The starting design is a 68-residue minibinder modelled against a ryncolin-2-like protein from Littorina saxatilis, of which the sequence here may be one domain.

Target: SCSCHPVQNQPEQTKPEESTPVQNQPTDCVDAQRSNKRSGVVTIYAEEGSSPLQVYCDQDTDGGGWLVFQRRQDGSVNFYRNLVNYQEGFGDVKGEFWLGLDALHLLTSIQRYELRVDVMVFNGTKGYATYNNFTVSDSSDNYRISTGNYTGEKA

Starting design: MRRFFDLFRLFVALLFVPLSEVAEIRLFPRPSRSGRPFRISSDSPAVRRALRYILERAFGSPPRFDRQ

Computed backbone of the complex, before any changes:
């Protein structure tokens, strides 16, 4: 006799949002873009074991995926700050702000970044400049900037 | 020796808001972007000169391989 069984009910699938561990731990703004196409504040997990970092991801400019680390727009935030403020960051990520030198060092030490500076002058004319590599050293090296440490050798 | 020099270059660049109405500085992970070391893009020669002036004061001279 045939012992074919009717299709078994698979176990009820747990809903992703109910049973899933935290799945959306983006490592950068390109990664964040895959699950959220809108610009805004994102928690990124740049390196396993390190503290999460609150950043602003710009998903509108030039295809998106940009991590903003400074914005100036209306003079509302005082940028005449001491070293500790520059190390830790200040301002409002949805307005004028500075991300922090320690965060910049962390980000630029674990992967390569292209730097882009966008401006709009008072008559509305826009422009931008890019450097294909950008790094910031840590406090023991006085947060030294380099724009060419990875050219040729690692590319 | 008191070496705030590299911090102050970055800090000076952040204080050049009076030359522009809006300024944003962004990072994008490589390798999905341009291979050129340095580039300025603007339809206005005046904006290009202003950007080059600001960036040279803030970050030093652009890499030589990137001249247009």
């Amino acid at each position: 006799s045939c012992s074919c069984h009717p299709v078994q009910n698979q176990p009820e699938q747990t809903k992703p949002e109910e049973s899933t561990p935290v799945q959306n731990q983006p490592t950068d703004c390109v990664d964040a873009q895959r699950s959220n196409k809108r610009s805004g504040v994102v928690t990124i997990y740049a390196e396993e074991g390190s503290s999460p970092l609150q950043v602003y991801c710009d998903q509108d400019t030039d295809g998106g995926g940009w991590l903003v680390f400074q914005r100036r727009q209306d003079g509302s935030v005082n940028f005449y700050r001491n070293l500790v403020n520059y190390q830790e960051g200040f301002g409002d990520v949805k307005g004028e702000f500075w991300l922090g030198l320690d965060a910049l060092h962390l980000l630029t030490s674990i992967q390569r970044y292209e730097l882009r500076v966008d401006v709009m002058v008072f008559n509305g004319t826009k422009g931008y400049a890019t450097y294909n590599n950008f790094t910031v050293s840590d406090s023991s090296d006085n947060y030294r900037i380099s724009t060419g440490n990875y050219t040729g050798e690692k590319a | 020796m008191r070496r705030f020099f590299d911090l102050f270059r970055l800090f000076v660049a952040l204080l050049f808001v009076p030359l522009s109405e809006v300024a944003e500085i962004r990072l994008f992970p490589r390798p999905s972007r341009s291979g050129r070391p340095f580039r300025i893009s603007s339809d206005s020669p005046a904006v290009r000169r202003a950007l080059r002036y600001i960036l040279e004061r803030a970050f030093g001279s652009p890499p030589r391989f990137d001249r247009q």

The binder's first strand runs between two target strands, making backbone hydrogen bonds along Leu67 to Arg72 and Arg112 to Met120. Its second strand pairs with target Tyr128 and Thr130, and its second helix lies across the target's sheet. Every effect on binding reported here comes from a calculation rather than an experiment, as does every structure. Each mutant is built on the best design so far, the baseline, and its edits are kept only if it improves on it.

The first mutant is p.Asp6Arg + p.Leu51Ala. Loop residue Asp6 has no stable contact, while Leu51, in the second helix, rests on target Val119, Gly127 and Tyr128. In terms of predicted binding, this is a large step backward from the baseline. The mutant cannot be placed reliably. Lost hydrophobic bulk at position 51 is a likely cause, though neither edit is tested alone.

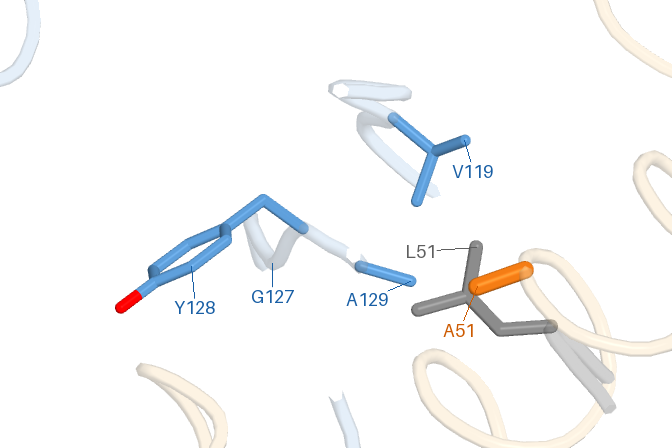
p.Leu51Ala near target Val119, Gly127 and Tyr128, with the old side chain gray, the new one orange and target residues blue. These views use one predicted model apiece and draw its polar contacts as dashes; the description keeps to bonds found in a majority of the models.

In p.Phe38Arg + p.Ile40Ala, loop residue Phe38 starts against target Ala129 and Tyr131, and second-strand Ile40 grazes target Tyr128 and Ala129. The mutant is predicted to be a worse binder than the baseline. Its position is uncertain, so blaming the loss of two nonpolar side chains is only an inference.

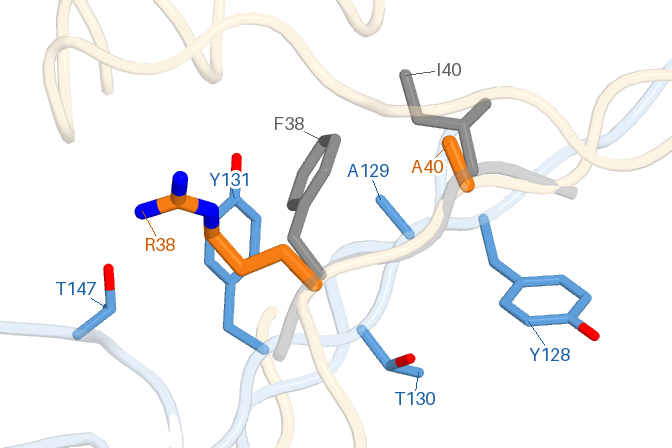
p.Phe38Arg + p.Ile40Ala beside target Tyr128, Ala129 and Tyr131.

The mutant p.Ile25Leu + p.Arg26Tyr alters the first strand. Ile25 contacts target Phe69, Gln70, Leu115 and Val117, and Arg26 forms salt bridges with target Asp58 and Asp118. The pair leaves the computed interaction about the same. Leu25 keeps most contacts, while Tyr26 hydrogen-bonds to target Asp58 and lies against Arg116. Relief of repulsion from that arginine may offset the lost bridges.

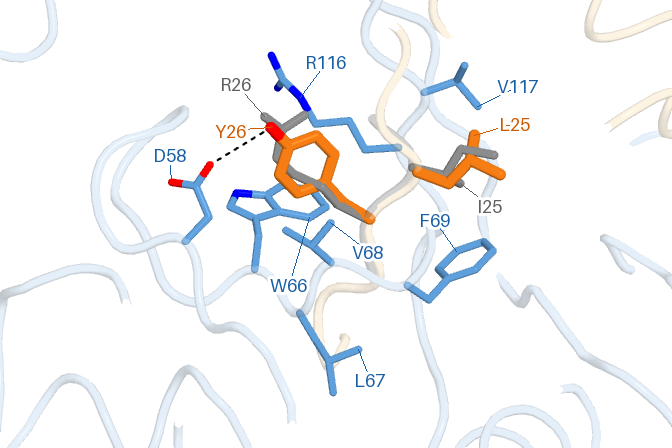
p.Ile25Leu + p.Arg26Tyr among target Asp58, Trp66, Phe69 and Arg116.

Next is p.Leu7Tyr + p.Leu27Tyr + p.Pro29Leu. Loop residue Leu7 brushes target Asn142 and Tyr143. In the first strand, Leu27 sits among target Phe69, Tyr113, Leu115 and Phe134, and Pro29 meets target Val30 and Tyr113. Predicted binding improves, and this becomes the baseline. The strand slips by two residues: Tyr27 takes the former place of Ile25, against target Phe69, Gln70 and Val117, and Leu29 inherits the old Leu27 site. Tyr7 reaches target Leu83, Asn142 and Tyr143. Unlike proline, leucine can donate a backbone hydrogen bond, which may favor the new register, but no edit is isolated.

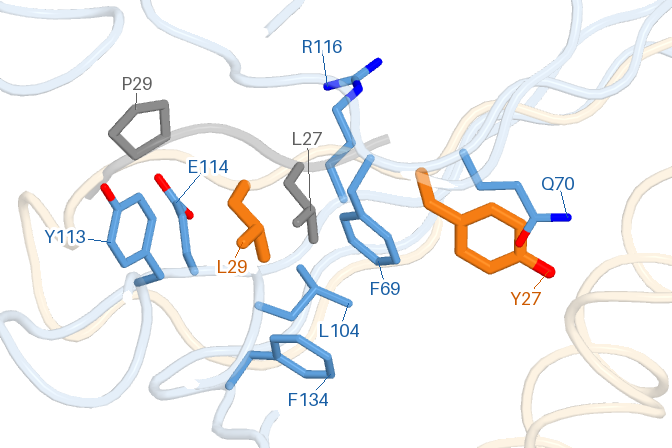
p.Leu27Tyr + p.Pro29Leu near target Phe69, Gln70, Tyr113 and Phe134, with the old binder laid onto the new pose.

In p.Phe28Leu + p.Phe38Pro, the outgoing Phe28 covers target Asp58, Trp66, Val68, Arg116 and Asp118, and Phe38 touches target Thr130 and Tyr131. Affinity is expected to increase, and both edits are carried forward. Leu28 keeps its partners except Asp58, and Pro38 only skims target Thr130. Proline may stiffen the loop, but the contacts do not clearly explain the gain.

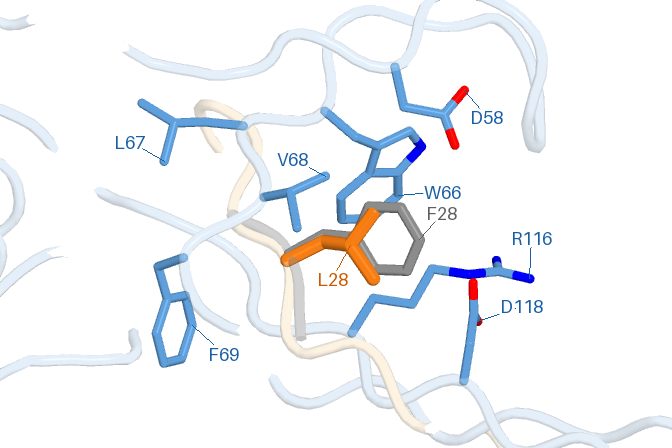
p.Phe28Leu beside target Asp58, Trp66, Val68 and Arg116.

The mutant p.Glu24Phe + p.Leu28Phe replaces first-strand Glu24, which lies on target Gln73 and Met120, and Leu28, over target Trp66 and Val68. The complex is predicted to form about as readily as the baseline's. Phe24 adds target Arg71 and Phe28 regains target Asp58, so extra aromatic surface here seems to buy little.

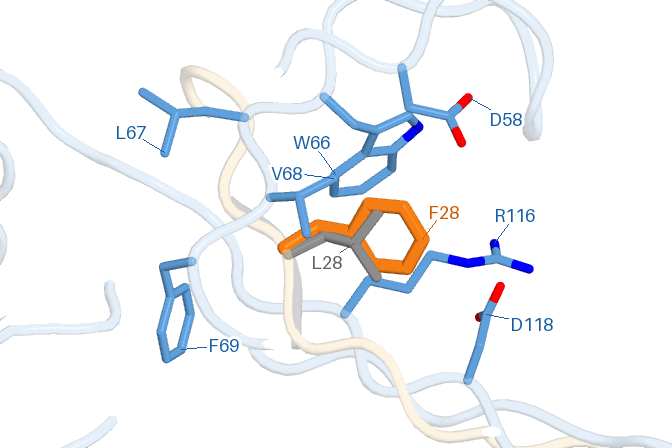
p.Leu28Phe beside target Asp58, Trp66 and Val68.

With p.Arg3Asp + p.Leu10Trp + p.Ala23Met, the outgoing Arg3 is in faint contact with target Ser139 and Asn142, as is first-helix Leu10 with target Ile145. First-strand Ala23 lies along target Met120 to Phe122. For modelled binding, this is neither a gain nor a loss. Asp3 has no lasting partner, Trp10 leans on target Ile145, and Met23 keeps alanine's contacts, suggesting that a small side chain suffices there.

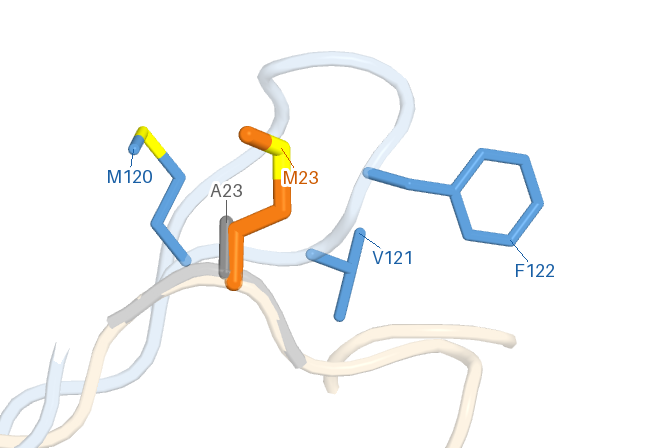
p.Ala23Met against target Met120, Val121 and Phe122.

In p.Glu24Asp + p.Leu28Arg + p.Phe65Thr, Glu24 starts on target Gln73 and Met120, Leu28 on target Trp66 and Val68, and Phe65 has no stable contact. The mutant is computed to bind about as well as the baseline. Asp24 keeps target Met120 and Thr65 stays free. Arg28 bridges to target Asp58 and Asp118, but binder Arg26 loses those same bridges, so the charge pairing apparently just changes hands.

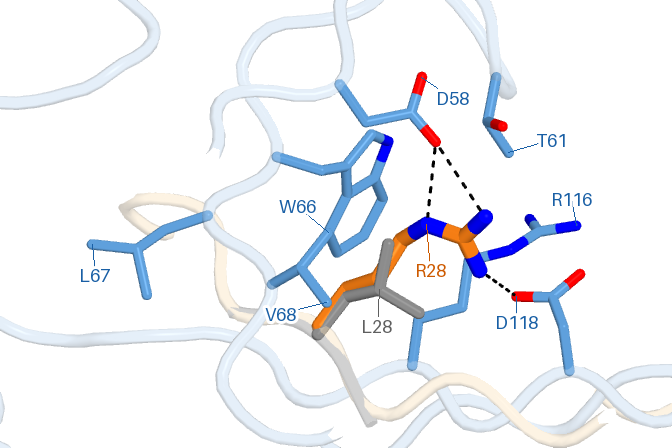
p.Leu28Arg among target Asp58, Thr61, Arg116 and Asp118.

The mutant p.Ser41Arg + p.Ala58Leu changes second-strand Ser41, paired with target Tyr128, and second-helix Ala58, which just reaches target Ile145. The edits strengthen the predicted interaction and join the baseline. Arg41 repeats serine's contacts, whereas Leu58 settles against Ile145. Fuller hydrophobic contact is a plausible reason, although arginine may contribute.

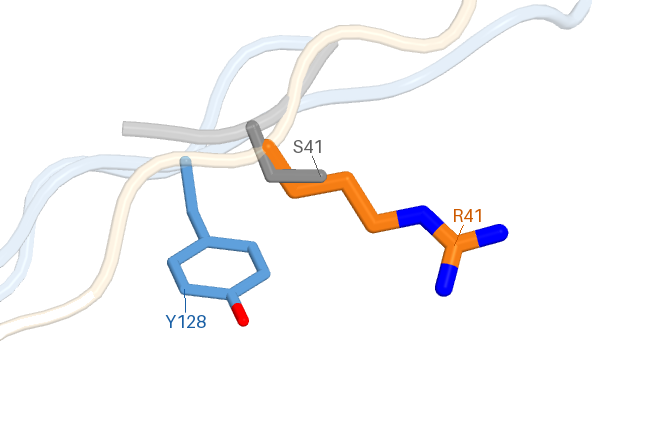
p.Ser41Arg beside target Tyr128.

In p.Phe11Trp + p.Val47Trp, first-helix Phe11 has no consistent partner, and second-helix Val47 nestles against target Val121, Thr125, Lys126 and Gly127. Computed binding deteriorates sharply. Trp11 remains unengaged, Trp47 retains only Val121, and binder Asp43 and Ser44 stop resting on target Lys126 and Thr125. The indole at position 47 is probably too bulky for this corner.

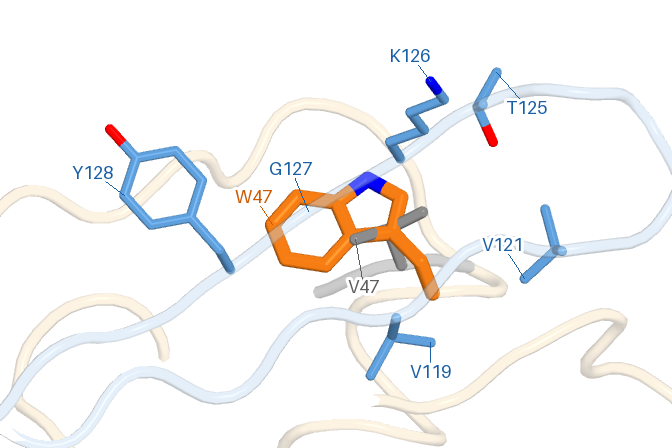
p.Val47Trp near target Val121, Thr125, Lys126 and Gly127.

Next comes p.Val22Met + p.Leu28Phe + p.Leu51Asp. Loop residue Val22 touches target Val119, Leu28 covers target Trp66 and Val68, and Leu51 rests on target Val119, Gly127 and Tyr128. Affinity is expected to fall steeply. Met22 adds target Val121 and Phe28 adds target Asp58, but Asp51 loses leucine's contacts and hardly reaches target Ala129. Since Phe28 is tolerated earlier, a charge on this nonpolar surface is the likeliest cause, in line with the Ala51 mutant.

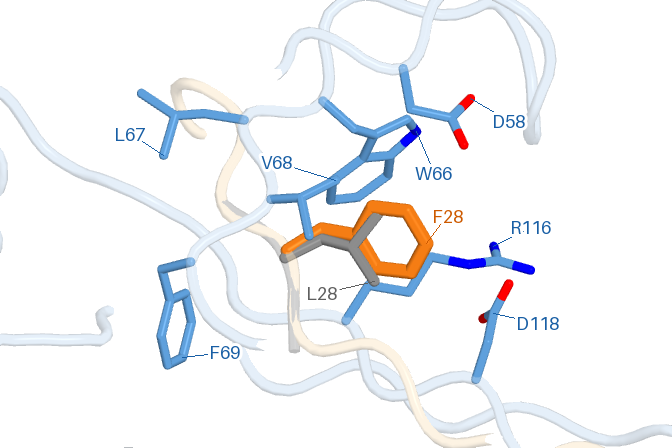
p.Leu28Phe near target Trp66, Val68, Arg116 and Asp118.

In p.Phe4Tyr + p.Arg26Tyr + p.Leu28Val, Phe4 is unengaged, Arg26 bridges to target Asp58 and Asp118, and Leu28 lies over target Trp66 and Val68. Predicted binding shows no real gain or loss. Tyr4 stays free, Tyr26 lies against target Arg71 and Asp118, and Val28 still covers Trp66 and Val68. Close packing seems able to stand in for the salt bridges.

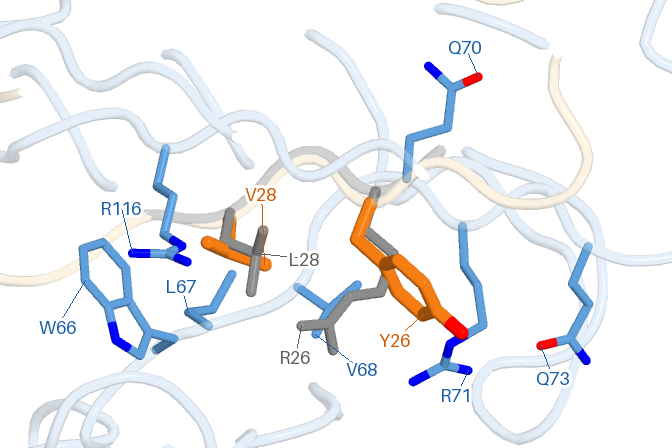
p.Arg26Tyr + p.Leu28Val among target Trp66, Val68, Arg71 and Arg116.

The mutant p.Phe8Arg + p.Ile40Val replaces Phe8, a loop residue without a regular partner, and Ile40, which contacts target Ala129 and Tyr150. It is modelled as roughly as good a binder as the baseline. Arg8 finds no partner and Val40 keeps only Ala129. New salt bridges, from binder Arg3 to target Asp141 and binder Arg39 to target Glu114, may compensate.

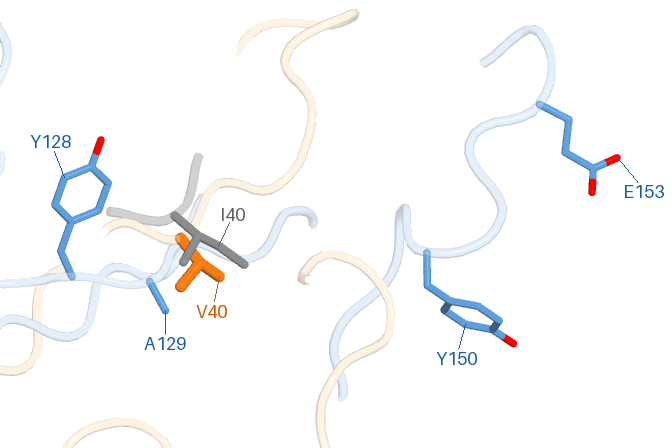
p.Ile40Val near target Ala129 and Tyr150.

In p.Phe11Leu + p.Leu14Ile + p.Ala50Ile, neither first-helix residue engages the target steadily, and second-helix Ala50 grazes target Val119. Together the edits strengthen the computed interaction, giving a new baseline. Leu11 meets target Tyr86 and Leu101, Ile14 meets target Gln70, Phe79 and Trp98, and Ile50 sits on target Val119. The gain plausibly comes from seating the first helix on an aromatic patch while filling space beside the second.

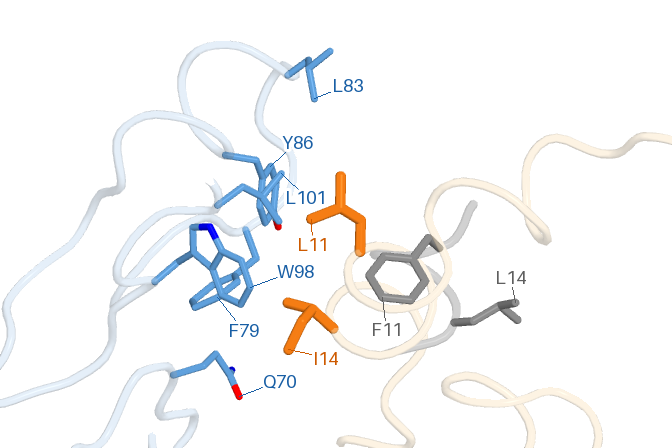
p.Phe11Leu + p.Leu14Ile near target Phe79, Tyr86, Trp98 and Leu101, with the old binder laid onto the new pose.

Next is p.Tyr27Arg + p.Arg36Gln + p.Ser42Glu. Tyr27 lies against target Phe69, Gln70 and Val117, the Arg36 backbone hydrogen-bonds to target Asn132, and Ser42 skims target Lys126 and Gly127. The complex is predicted to form far less readily. No dependable arrangement emerges, but a charge in the largely nonpolar Tyr27 site is a reasonable suspect.

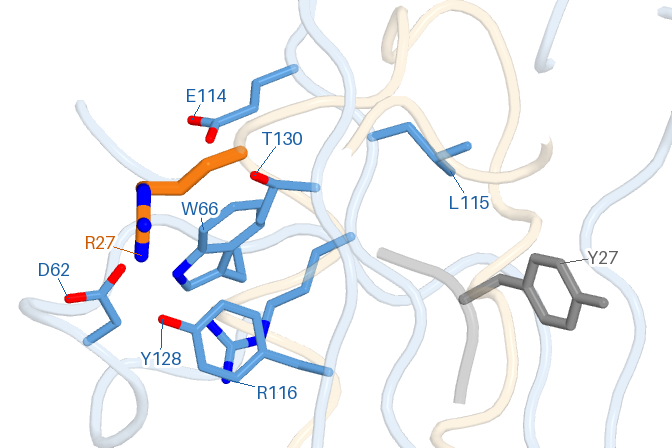
p.Tyr27Arg laid onto the earlier design's pose, with target Trp66, Glu114 and Arg116.

In p.Ile25Met + p.Tyr27Glu + p.Arg41Phe, Ile25 starts backbone-paired with target Arg72, Tyr27 with target Phe69 and Gln70, and Arg41 with target Tyr128. For computed binding, this is a major setback. The new contacts cannot be trusted, though the result suggests that position 27 accepts negative charge no better than positive.

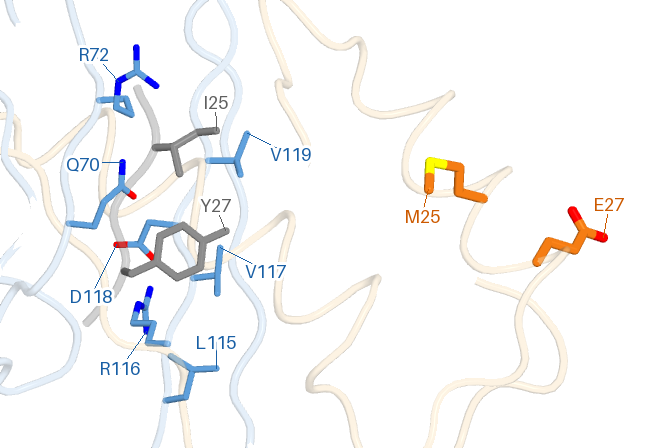
p.Ile25Met + p.Tyr27Glu laid onto the earlier design's pose, with target Gln70, Arg72 and Val117.

The mutant p.Ile14Val + p.Tyr27Lys + p.Arg41Lys changes Ile14, on target Gln70, Phe79 and Trp98; Tyr27, on target Phe69, Gln70 and Val117; and Arg41, on target Tyr128. It is predicted to be a far worse binder than the baseline, and its placement is unresolved. The other two edits are conservative, which again points to charge at position 27 without proving it.

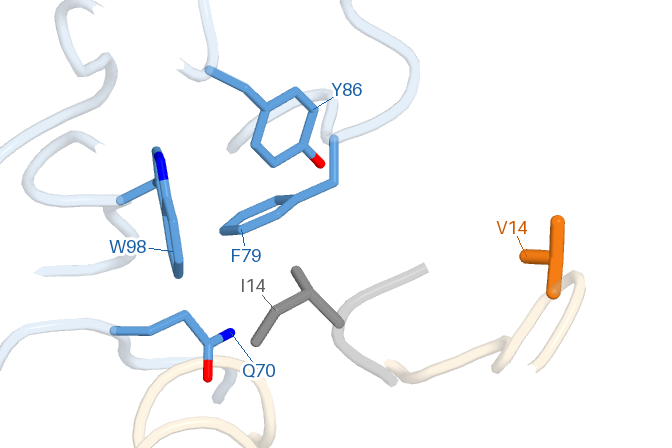
p.Ile14Val laid onto the earlier design's pose, with target Gln70, Phe79 and Trp98.

The best design carries p.Leu7Tyr + p.Phe11Leu + p.Leu14Ile + p.Leu27Tyr + p.Phe28Leu + p.Pro29Leu + p.Phe38Pro + p.Ser41Arg + p.Ala50Ile + p.Ala58Leu. It is predicted to bind far better than the start, with a confidently modelled interface.

Final design: MRRFFDYFRLLVAILFVPLSEVAEIRYLLRPSRSGRPPRIRSDSPAVRRILRYILERLFGSPPRFDRQ

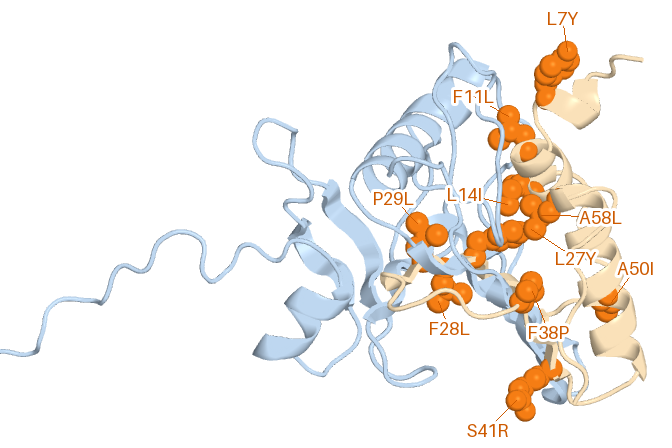
The final complex, with the target pale blue, the binder pale orange and side chains that differ from the start as orange spheres.

The predictions favor a binder that completes the target's sheet and covers its nonpolar surfaces. Binder positions 23 to 30 supply the main backbone pairing, with Tyr27 against target Phe69 and Val117, and Leu29 among target Tyr113, Leu115 and Phe134. The helices do best with aliphatic side chains: Leu11 and Ile14 on the patch around target Phe79, Tyr86 and Trp98, Val47, Ile50 and Leu51 near target Val119 and Val121, and Leu58 on target Ile145. Binder positions 24, 26 and 28 tolerate varied chemistry. Judging from mutants with several edits each, the things to avoid are charge at position 27, a very bulky residue at 47, and a tiny or acidic one at 51.